The target was Alpha-crystallin B chain-like isoform X3, from Curculionidae.

Target sequence: MGFVKSFTSKVLAVARCRCFAHDQCFKNARRMLEESGINWEDELLELNQSYSVFGTSVMDNVFFYQDRFEILVDARGFKPEEIKCTVTPRSVEVLAQTENQIENAQRRMTLTRQYVLPKNASPENGTCCLSNEGIFLVTAPWA

Starting minibinder: MKKKFTNEQREALFTFFFFFRRIEFAIEQGKKFKISEEQYQEYIKIFKKSEAILKIFLKLIKENQ

Structure prediction before any mutation:
Amino acid sequence: MGFVKSFTSKVLAVARCRCFAHDQCFKNARRMLEESGINWEDELLELNQSYSVFGTSVMDNVFFYQDRFEILVDARGFKPEEIKCTVTPRSVEVLAQTENQIENAQRRMTLTRQYVLPKNASPENGTCCLSNEGIFLVTAPWA
Amino acid sequence: MKKKFTNEQREALFTFFFFFRRIEFAIEQGKKFKISEEQYQEYIKIFKKSEAILKIFLKLIKENQ
Repeated sequence: MGFVKSFTSKVLAVARCRCFAHDQCFKNARRMLEESGINWEDELLELNQSYSVFGTSVMDNVFFYQDRFEILVDARGFKPEEIKCTVTPRSVEVLAQTENQIENAQRRMTLTRQYVLPKNASPENGTCCLSNEGIFLVTAPWA
Repeated sequence: MKKKFTNEQREALFTFFFFFRRIEFAIEQGKKFKISEEQYQEYIKIFKKSEAILKIFLKLIKENQ
């Protein structure tokens, strides 16, 4: 078995993306929130910046569309530079770690997610981004 | 009496957007992934109810702040 290695991994560049709540499907919800008079978008940003809860995996979404897959991860509290998304032909791994100094205290949060994908996925051709609300999206077309 | 959410209300708002995007995507893509017409209509009903629940939620927040 010696030195046989399966090095097909790739690190995706993490971009910042538009607010998740600005999706067209939320048009009516946004209007209701605007009518409330509360700056709801700032409230989501405030939660994201101060978020310190670990291990919120129950919120993950994996969608198989006709032309692509999407993985949505609750990554509140992290910045794009703190997230590493590594892909292989069969998998997506999301690792995040933050080191913040607040009031002379070190705050650390970690997030680890791993997804096994069908054979027809091509995550190496994918992209990923972190929304302003703290939602991390990984997506790629099918092969 | 400032119009600010508590952290519990902020969490609920985040969960709303995260949860209902899941439903909205399922509705928009459902026929392409061959879910039954009955199941598709059920998802539409859930989405409409969820928007109505958001409206009630926002009204209650305003009345209790």

All structures and binding outcomes here were predicted from modeled interfaces, and none was measured.

The first step made two swaps in the binder's first helix, p.Arg22Met and p.Glu24Tyr. The starting design had no reliable placement on the target, so neither old residue had known partners. The pair likely favored complex formation and became the incumbent, the design to beat. Met22 rested against target Phe63, and Tyr24 against target Cys25. Uncharged side chains probably suited these nonpolar partners, though the credit could not be divided between them.

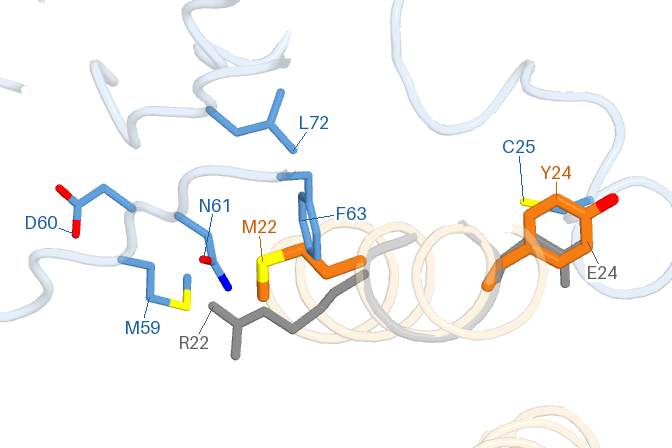
p.Arg22Met and p.Glu24Tyr near target Cys25 and Phe63, with old side chains gray, new ones orange and target residues blue. Dashes in these pictures mark polar contacts in a single prediction; the discussion ignores those that don't recur across predictions.

Next came p.Lys4Thr in the opening loop, with p.Arg10Leu and p.Phe16Arg in helix 1. Lys4 had grazed target Glu43, Arg10 had salt-bridged to it and touched Glu46, and Phe16 had leaned on target Phe26 and Ala29. Predicted affinity was far lower than the incumbent's, and no dependable pose emerged. Removing a charge pair and putting a charge on a greasy patch were both plausible causes.

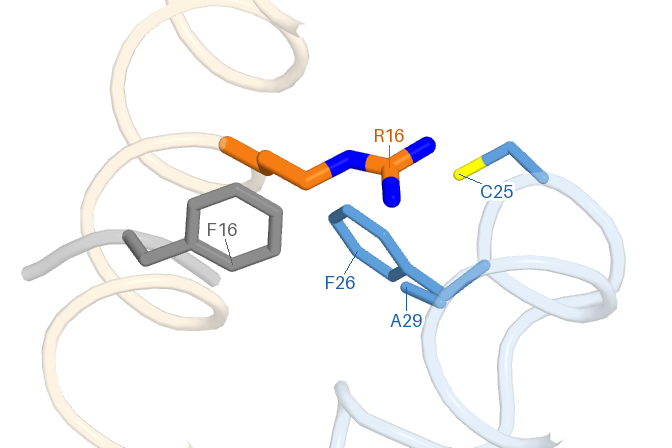
p.Phe16Arg overlaid on the earlier pose, beside target Cys25, Phe26 and Ala29.

Step three combined p.Phe14Leu in helix 1 with p.Phe47Tyr in helix 2. Phe14 had sat among target Met59, Asp74, Arg76, Glu133 and Ile135, while Phe47 had touched target Cys25. The bottom line was much poorer predicted binding, with the binder's position unresolved. Leucine may have underfilled the space around the Phe14 ring, but the added hydroxyl at 47 could also have contributed.

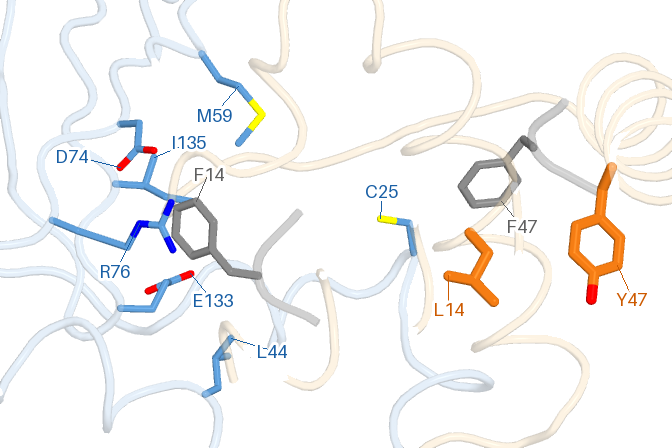
p.Phe14Leu and p.Phe47Tyr overlaid on the earlier pose, with target Cys25, Met59, Arg76 and Ile135.

The swap p.Phe16Leu replaced the helix 1 ring that lay on target Phe26 and Ala29. It likely disfavored complex formation, and the model no longer settled on a pose. Leucine is also hydrophobic, so the size or flat face of phenylalanine seemed to matter in this incumbent.

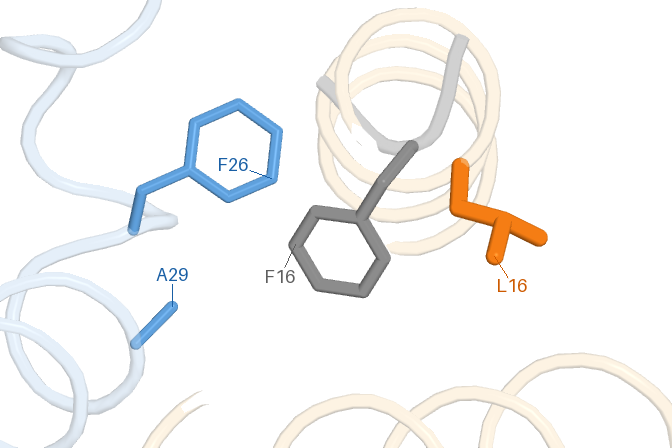
p.Phe16Leu overlaid on the earlier pose, next to target Phe26 and Ala29.

With p.Phe47Leu, the same substitution was tried on the helix 2 residue touching target Cys25. Predicted affinity was similar to the incumbent's, and Phe47 stayed. Leu47 made no lasting target contact. Binder Arg21 and Phe25 picked up target Leu72 and Phe63, respectively, while binder Phe16 let go of target Phe26 and Ala29. The contact at 47 appeared dispensable, or was offset by these gains.

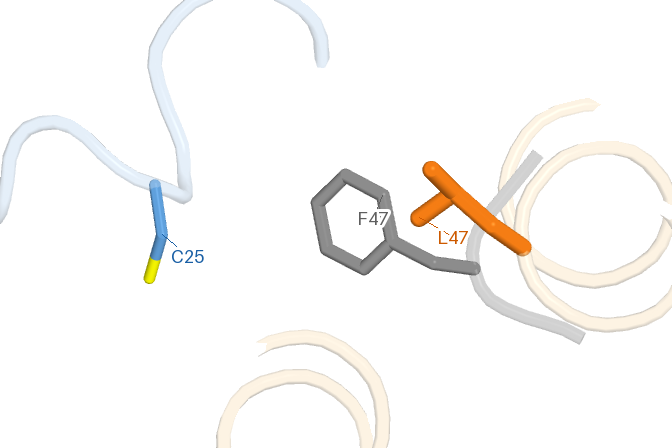
p.Phe47Leu with target Cys25.

Step six brought p.Phe5Pro in the opening loop, plus p.Phe17Ala and p.Phe18Leu in helix 1. Phe5 had touched target Ile38 and Glu43, hydrogen bonding to the latter through its backbone. Phe17 had contacted target Ala21, Phe26, Leu33, Trp40 and Leu44, and Phe18 target Met59, Leu72 and Ile135. On balance, modeled binding was poorer, with no trustworthy pose. Proline has no backbone NH to donate and alanine fills little of a hydrophobic pocket, so either might have been responsible.

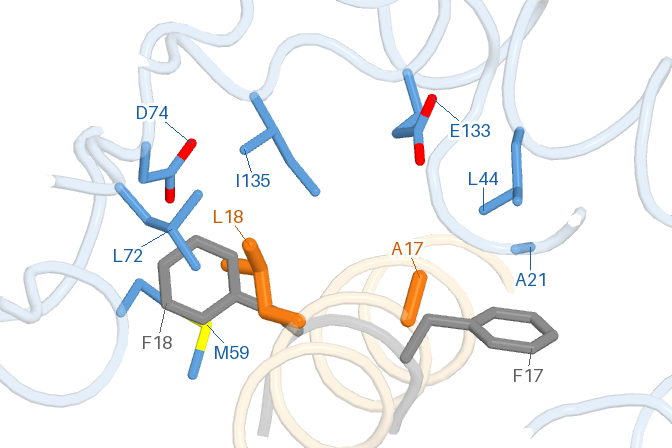
p.Phe18Leu and p.Phe17Ala with target Ala21, Leu44, Met59, Leu72 and Ile135.

The following step grouped p.Phe18Leu, p.Phe20Tyr and p.Met22His in helix 1. Phe18 had lain against target Met59, Leu72 and Ile135, Phe20 against target Phe26, and Met22 against target Phe63. The trio likely favored complex formation and was carried forward. Leu18 retained only Met59, Tyr20 added target Ala29, and His22 kept Phe63 while touching and hydrogen bonding to target Tyr65. Binder Gln29 also gained a hydrogen bond to target Asp67, although the Phe5 backbone bond disappeared. Histidine's mix of ring and polar atoms may have suited its aromatic neighbors, but no swap was isolated. Leu18 was at least tolerable in this company.

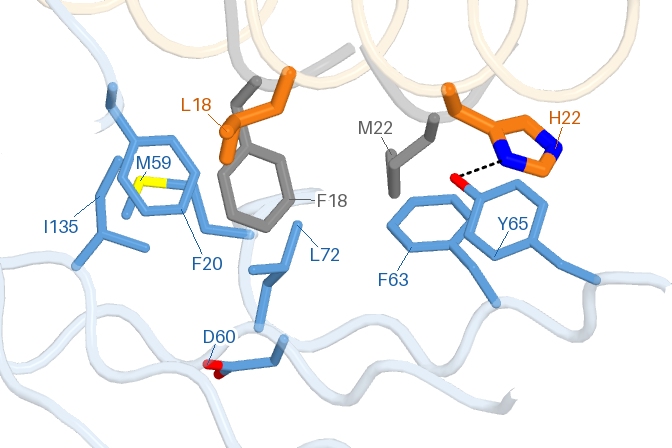
p.Phe18Leu and p.Met22His with target Met59, Phe63, Tyr65, Leu72 and Ile135.

Then p.Phe33Leu altered the loop after helix 1, where Phe33 had rested on target Gln66 and Asp67. Expected affinity fell far below the incumbent's, and the binder could not be placed reliably. The broad ring may have braced this loop against the target in a way leucine could not.

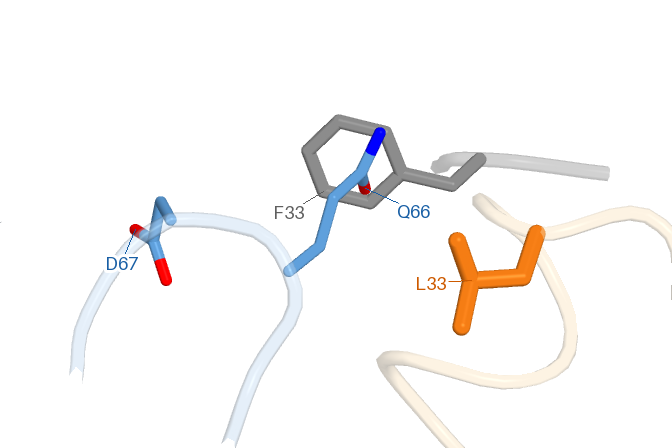
p.Phe33Leu near target Gln66 and Asp67.

In step nine, p.Phe25Tyr added a hydroxyl to a helix 1 ring that had touched target Tyr65. The verdict was improved predicted binding, making this the incumbent. Tyr25 kept Tyr65, reached target Cys25 and Asp23, and hydrogen bonded to Asp23. Elsewhere, binder Asn7 gained a hydrogen bond to target Ser50, and binder Phe14 met target Phe20. Tyrosine probably helped by preserving the aromatic contact while offering a donor to a nearby carboxylate.

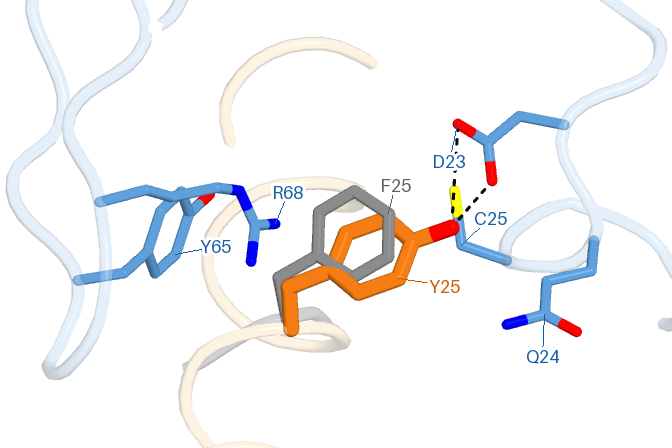
p.Phe25Tyr with target Asp23, Cys25 and Tyr65.

After that, p.Lys3Tyr in the opening loop was paired with p.Phe17Val in helix 1. Lys3 had lain on target Ile38, and Phe17 among target Phe26, Ala29, Leu33 and Trp40. Together they likely disfavored complex formation strongly. The binder shifted, with Tyr3 only brushing target Gly37 and Val17 keeping just Phe26 and Trp40. Binder Asn7 also lost target Leu47 and Ser50. As with alanine earlier, a smaller residue at 17 may have left the pocket underfilled, though neither was tested alone.

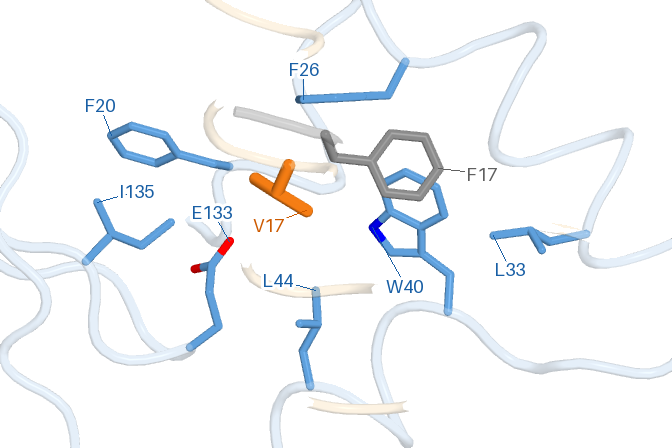
p.Phe17Val with target Phe26, Leu33, Trp40 and Leu44.

Step eleven moved to helix 3 with p.Glu51Val and p.Lys55Leu. Glu51 had hydrogen bonded to target Asn28, and Lys55 had lain along target Met32. The variant's computed affinity was much lower than the incumbent's, and its placement was uncertain. Valine cannot make that side-chain hydrogen bond and is less comfortable in helices, but the part played by Leu55 remained unknown.

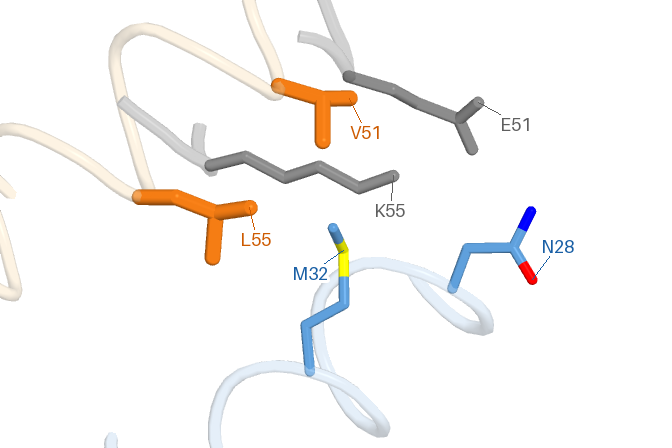
p.Glu51Val and p.Lys55Leu beside target Asn28 and Met32.

At the binder's N terminus, p.Met1Leu changed a residue with no persistent target partner. In short, predicted binding was essentially unaffected, and Met1 was retained. Leu1 also stayed clear of the target, as would fit a loose chain end. The hydrogen bond from binder Asn7 to target Ser50 vanished at little apparent cost.

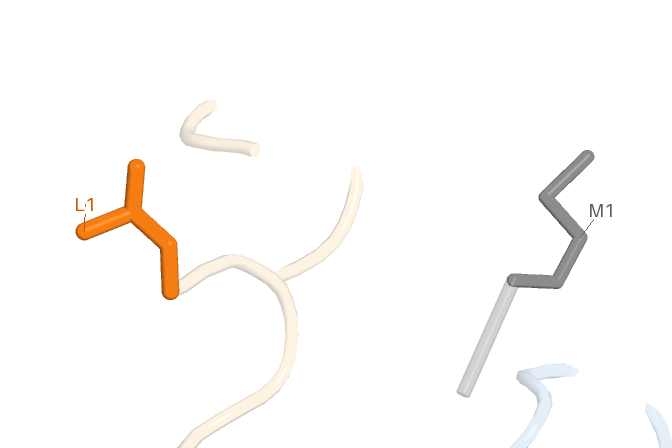
p.Met1Leu, with the old binder overlaid on the new pose and no target residue close enough to draw.

Back in helix 1, p.Phe14Lys replaced a ring then surrounded by target Phe20, Leu44, Met59 and Ile135. This likely worked heavily against complex formation, and no convincing pose remained. Burying a charge among four hydrophobic side chains is costly, and the ring's packing was presumably missed too. Because the swap came alone, it pointed directly to position 14 as sensitive.

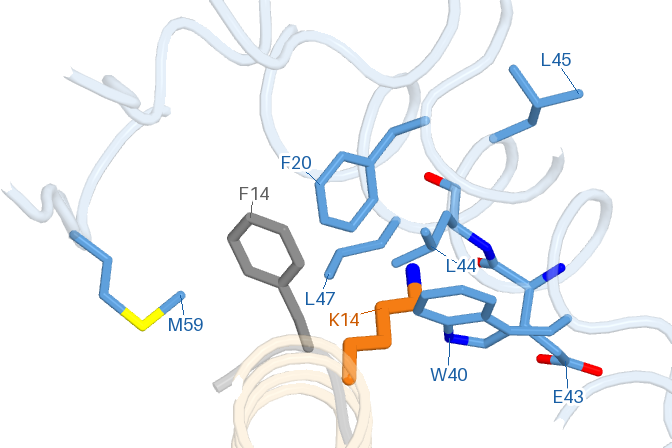
p.Phe14Lys overlaid on the earlier pose, with target Phe20, Trp40, Leu44 and Met59.

Step fourteen joined p.Phe14Leu and p.Ala26Tyr in helix 1 with p.Glu51Arg in helix 3. Phe14 had occupied that same hydrophobic cluster, Ala26 had skimmed target Tyr65, and Glu51 had hydrogen bonded to target Asn28. Relative to the incumbent, predicted affinity was far lower, without a credible pose. A smaller anchor at 14, crowding at 26 or charge reversal at 51 could each have contributed.

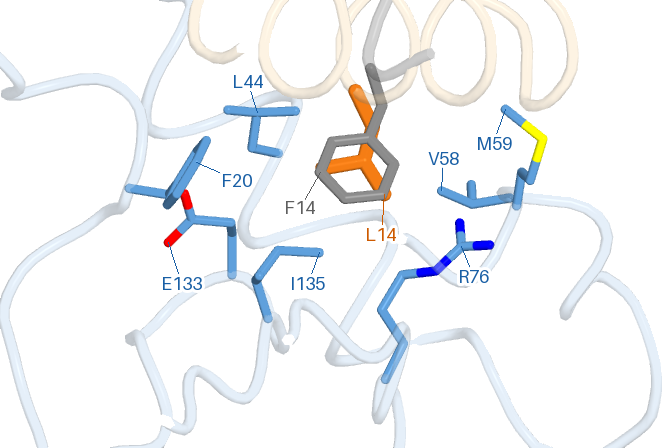
p.Phe14Leu with target Phe20, Leu44, Met59 and Ile135.

The swap p.Phe33Thr revisited the loop residue lying on target Gln66 and Asp67. The upshot was poorer modeled binding. Thr33 held only Gln66, and target Asp67 lost both its backbone hydrogen bond with binder Gln29 and its salt bridge with binder Lys32. Binder Tyr24 gained target Gln24. Taken with the leucine variant, this suggested that the ring supported the loop, although the contacts did not explain why threonine cost less than leucine.

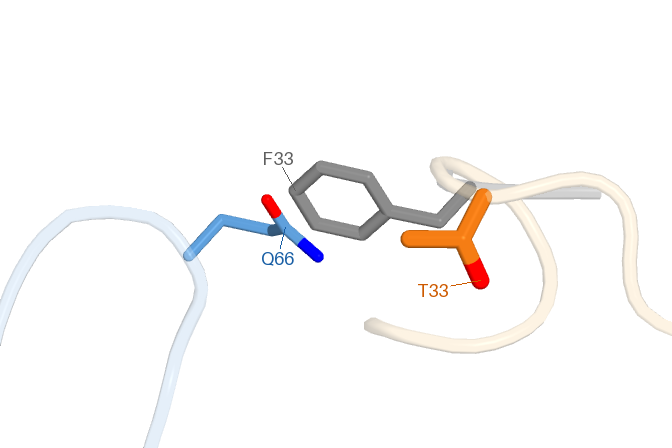
p.Phe33Thr near target Gln66, with the old binder overlaid on the new pose.

Next, p.Ser50Asn changed the loop between helices 2 and 3, where binder Ser50 had no regular contact with the target. It likely favored complex formation by a large margin and became the incumbent. Asn50 made no lasting contact either, but the pose shifted. Binder Phe5 regained its backbone hydrogen bond to target Glu43, and binder Leu13 gained target Leu33 and Glu43. Binder Asn7 and Glu11 left target Leu47, and binder Phe14 left target Phe20. Asparagine often suits turns and may have altered how the helices were presented, but the contacts alone did not account for the size of the gain.

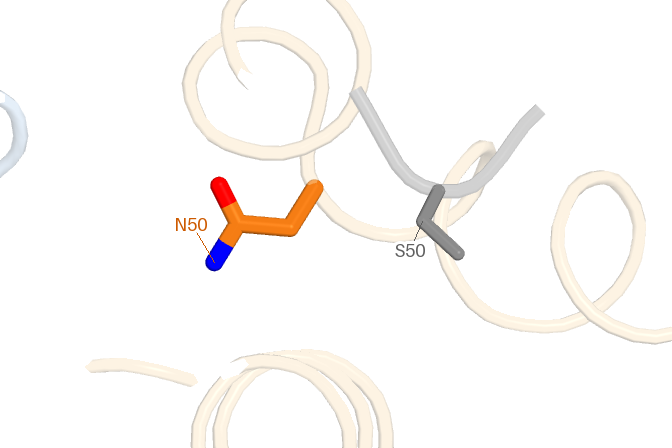
p.Ser50Asn, with the old binder overlaid on the new pose and no target residue near enough to show.

Step seventeen combined p.Phe5His in the opening loop, p.Phe14Leu in helix 1 and p.Leu60Asn in helix 3. Phe5 had contacted target Ile38 and Glu43, Phe14 target Leu44, Asp74, Arg76 and Ile135, and Leu60 target Met32. Predicted affinity dropped far below the incumbent's. In a shifted pose, His5 hydrogen bonded to Glu43 but lost Ile38, Leu14 touched Leu44, Met59 and Ile135, and Asn60 came away from the target. Binder Arg21 gained a salt bridge to target Asp23 but left Phe63. Weaker hydrophobic packing at several sites was a plausible cause.

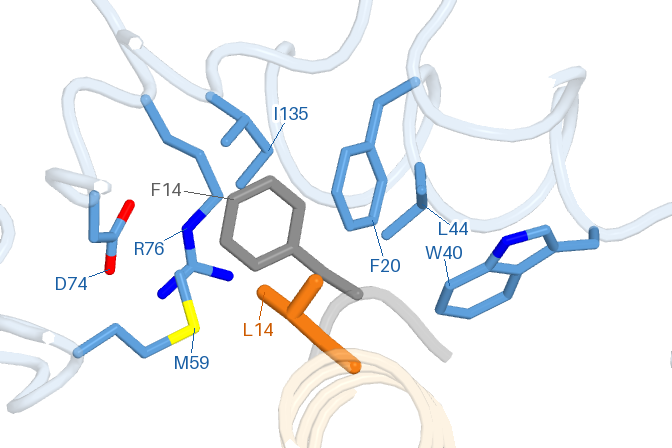
p.Phe14Leu with target Leu44, Met59, Asp74, Arg76 and Ile135.

The best design overall came from step sixteen and carried p.Phe18Leu, p.Phe20Tyr, p.Arg22His, p.Glu24Tyr, p.Phe25Tyr and p.Ser50Asn. It had a confidently modeled interface and far better predicted binding than the start.

Final minibinder: MKKKFTNEQREALFTFFLFYRHIYYAIEQGKKFKISEEQYQEYIKIFKKNEAILKIFLKLIKENQ

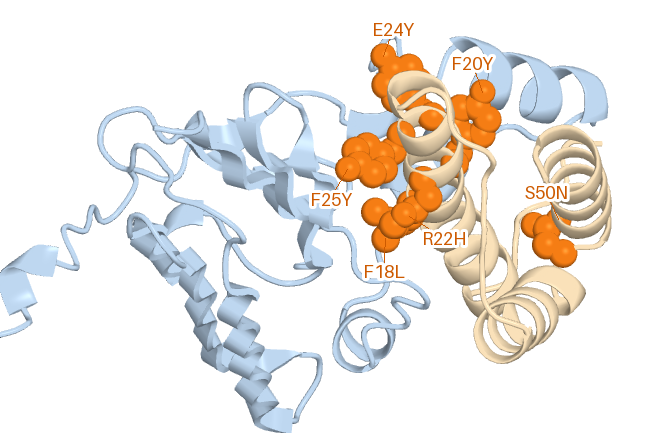
The final complex, with the target pale blue, the binder pale orange and side chains differing from the start as orange spheres.

For this target, the predictions favored a hydrophobic face on binder helix 1. Phe14 lay against target Leu44 and Ile135, while Leu13, Phe16 and Phe17 covered the patch around target Phe26, Leu33 and Trp40. Farther along, they favored rings, mostly with polar groups: Tyr20 by target Phe26, Tyr24 by Cys25, and His22 and Tyr25 by Phe63. In the final pose, those last two hydrogen bonded to target Asn61 and the Phe64 backbone, respectively. Binder Arg10, Glu11 and Arg21 paired with target Glu43, Arg76 and Glu70, in that order, though Glu11 also sat near the like-charged Asp74.

Outside that helix, the favored design kept Phe5 on target Ile38, Phe33 and Tyr43 on target Met59, Ile56 and Leu60 on target Met32, and asparagine in the loop at 50. The predictions argued most directly against a charge at binder position 14 and against smaller residues at 16 or 33. Shrinking Phe14 or Phe17, or replacing Phe5, Arg10 or Glu51, also accompanied poorer predicted binding, but only alongside other swaps.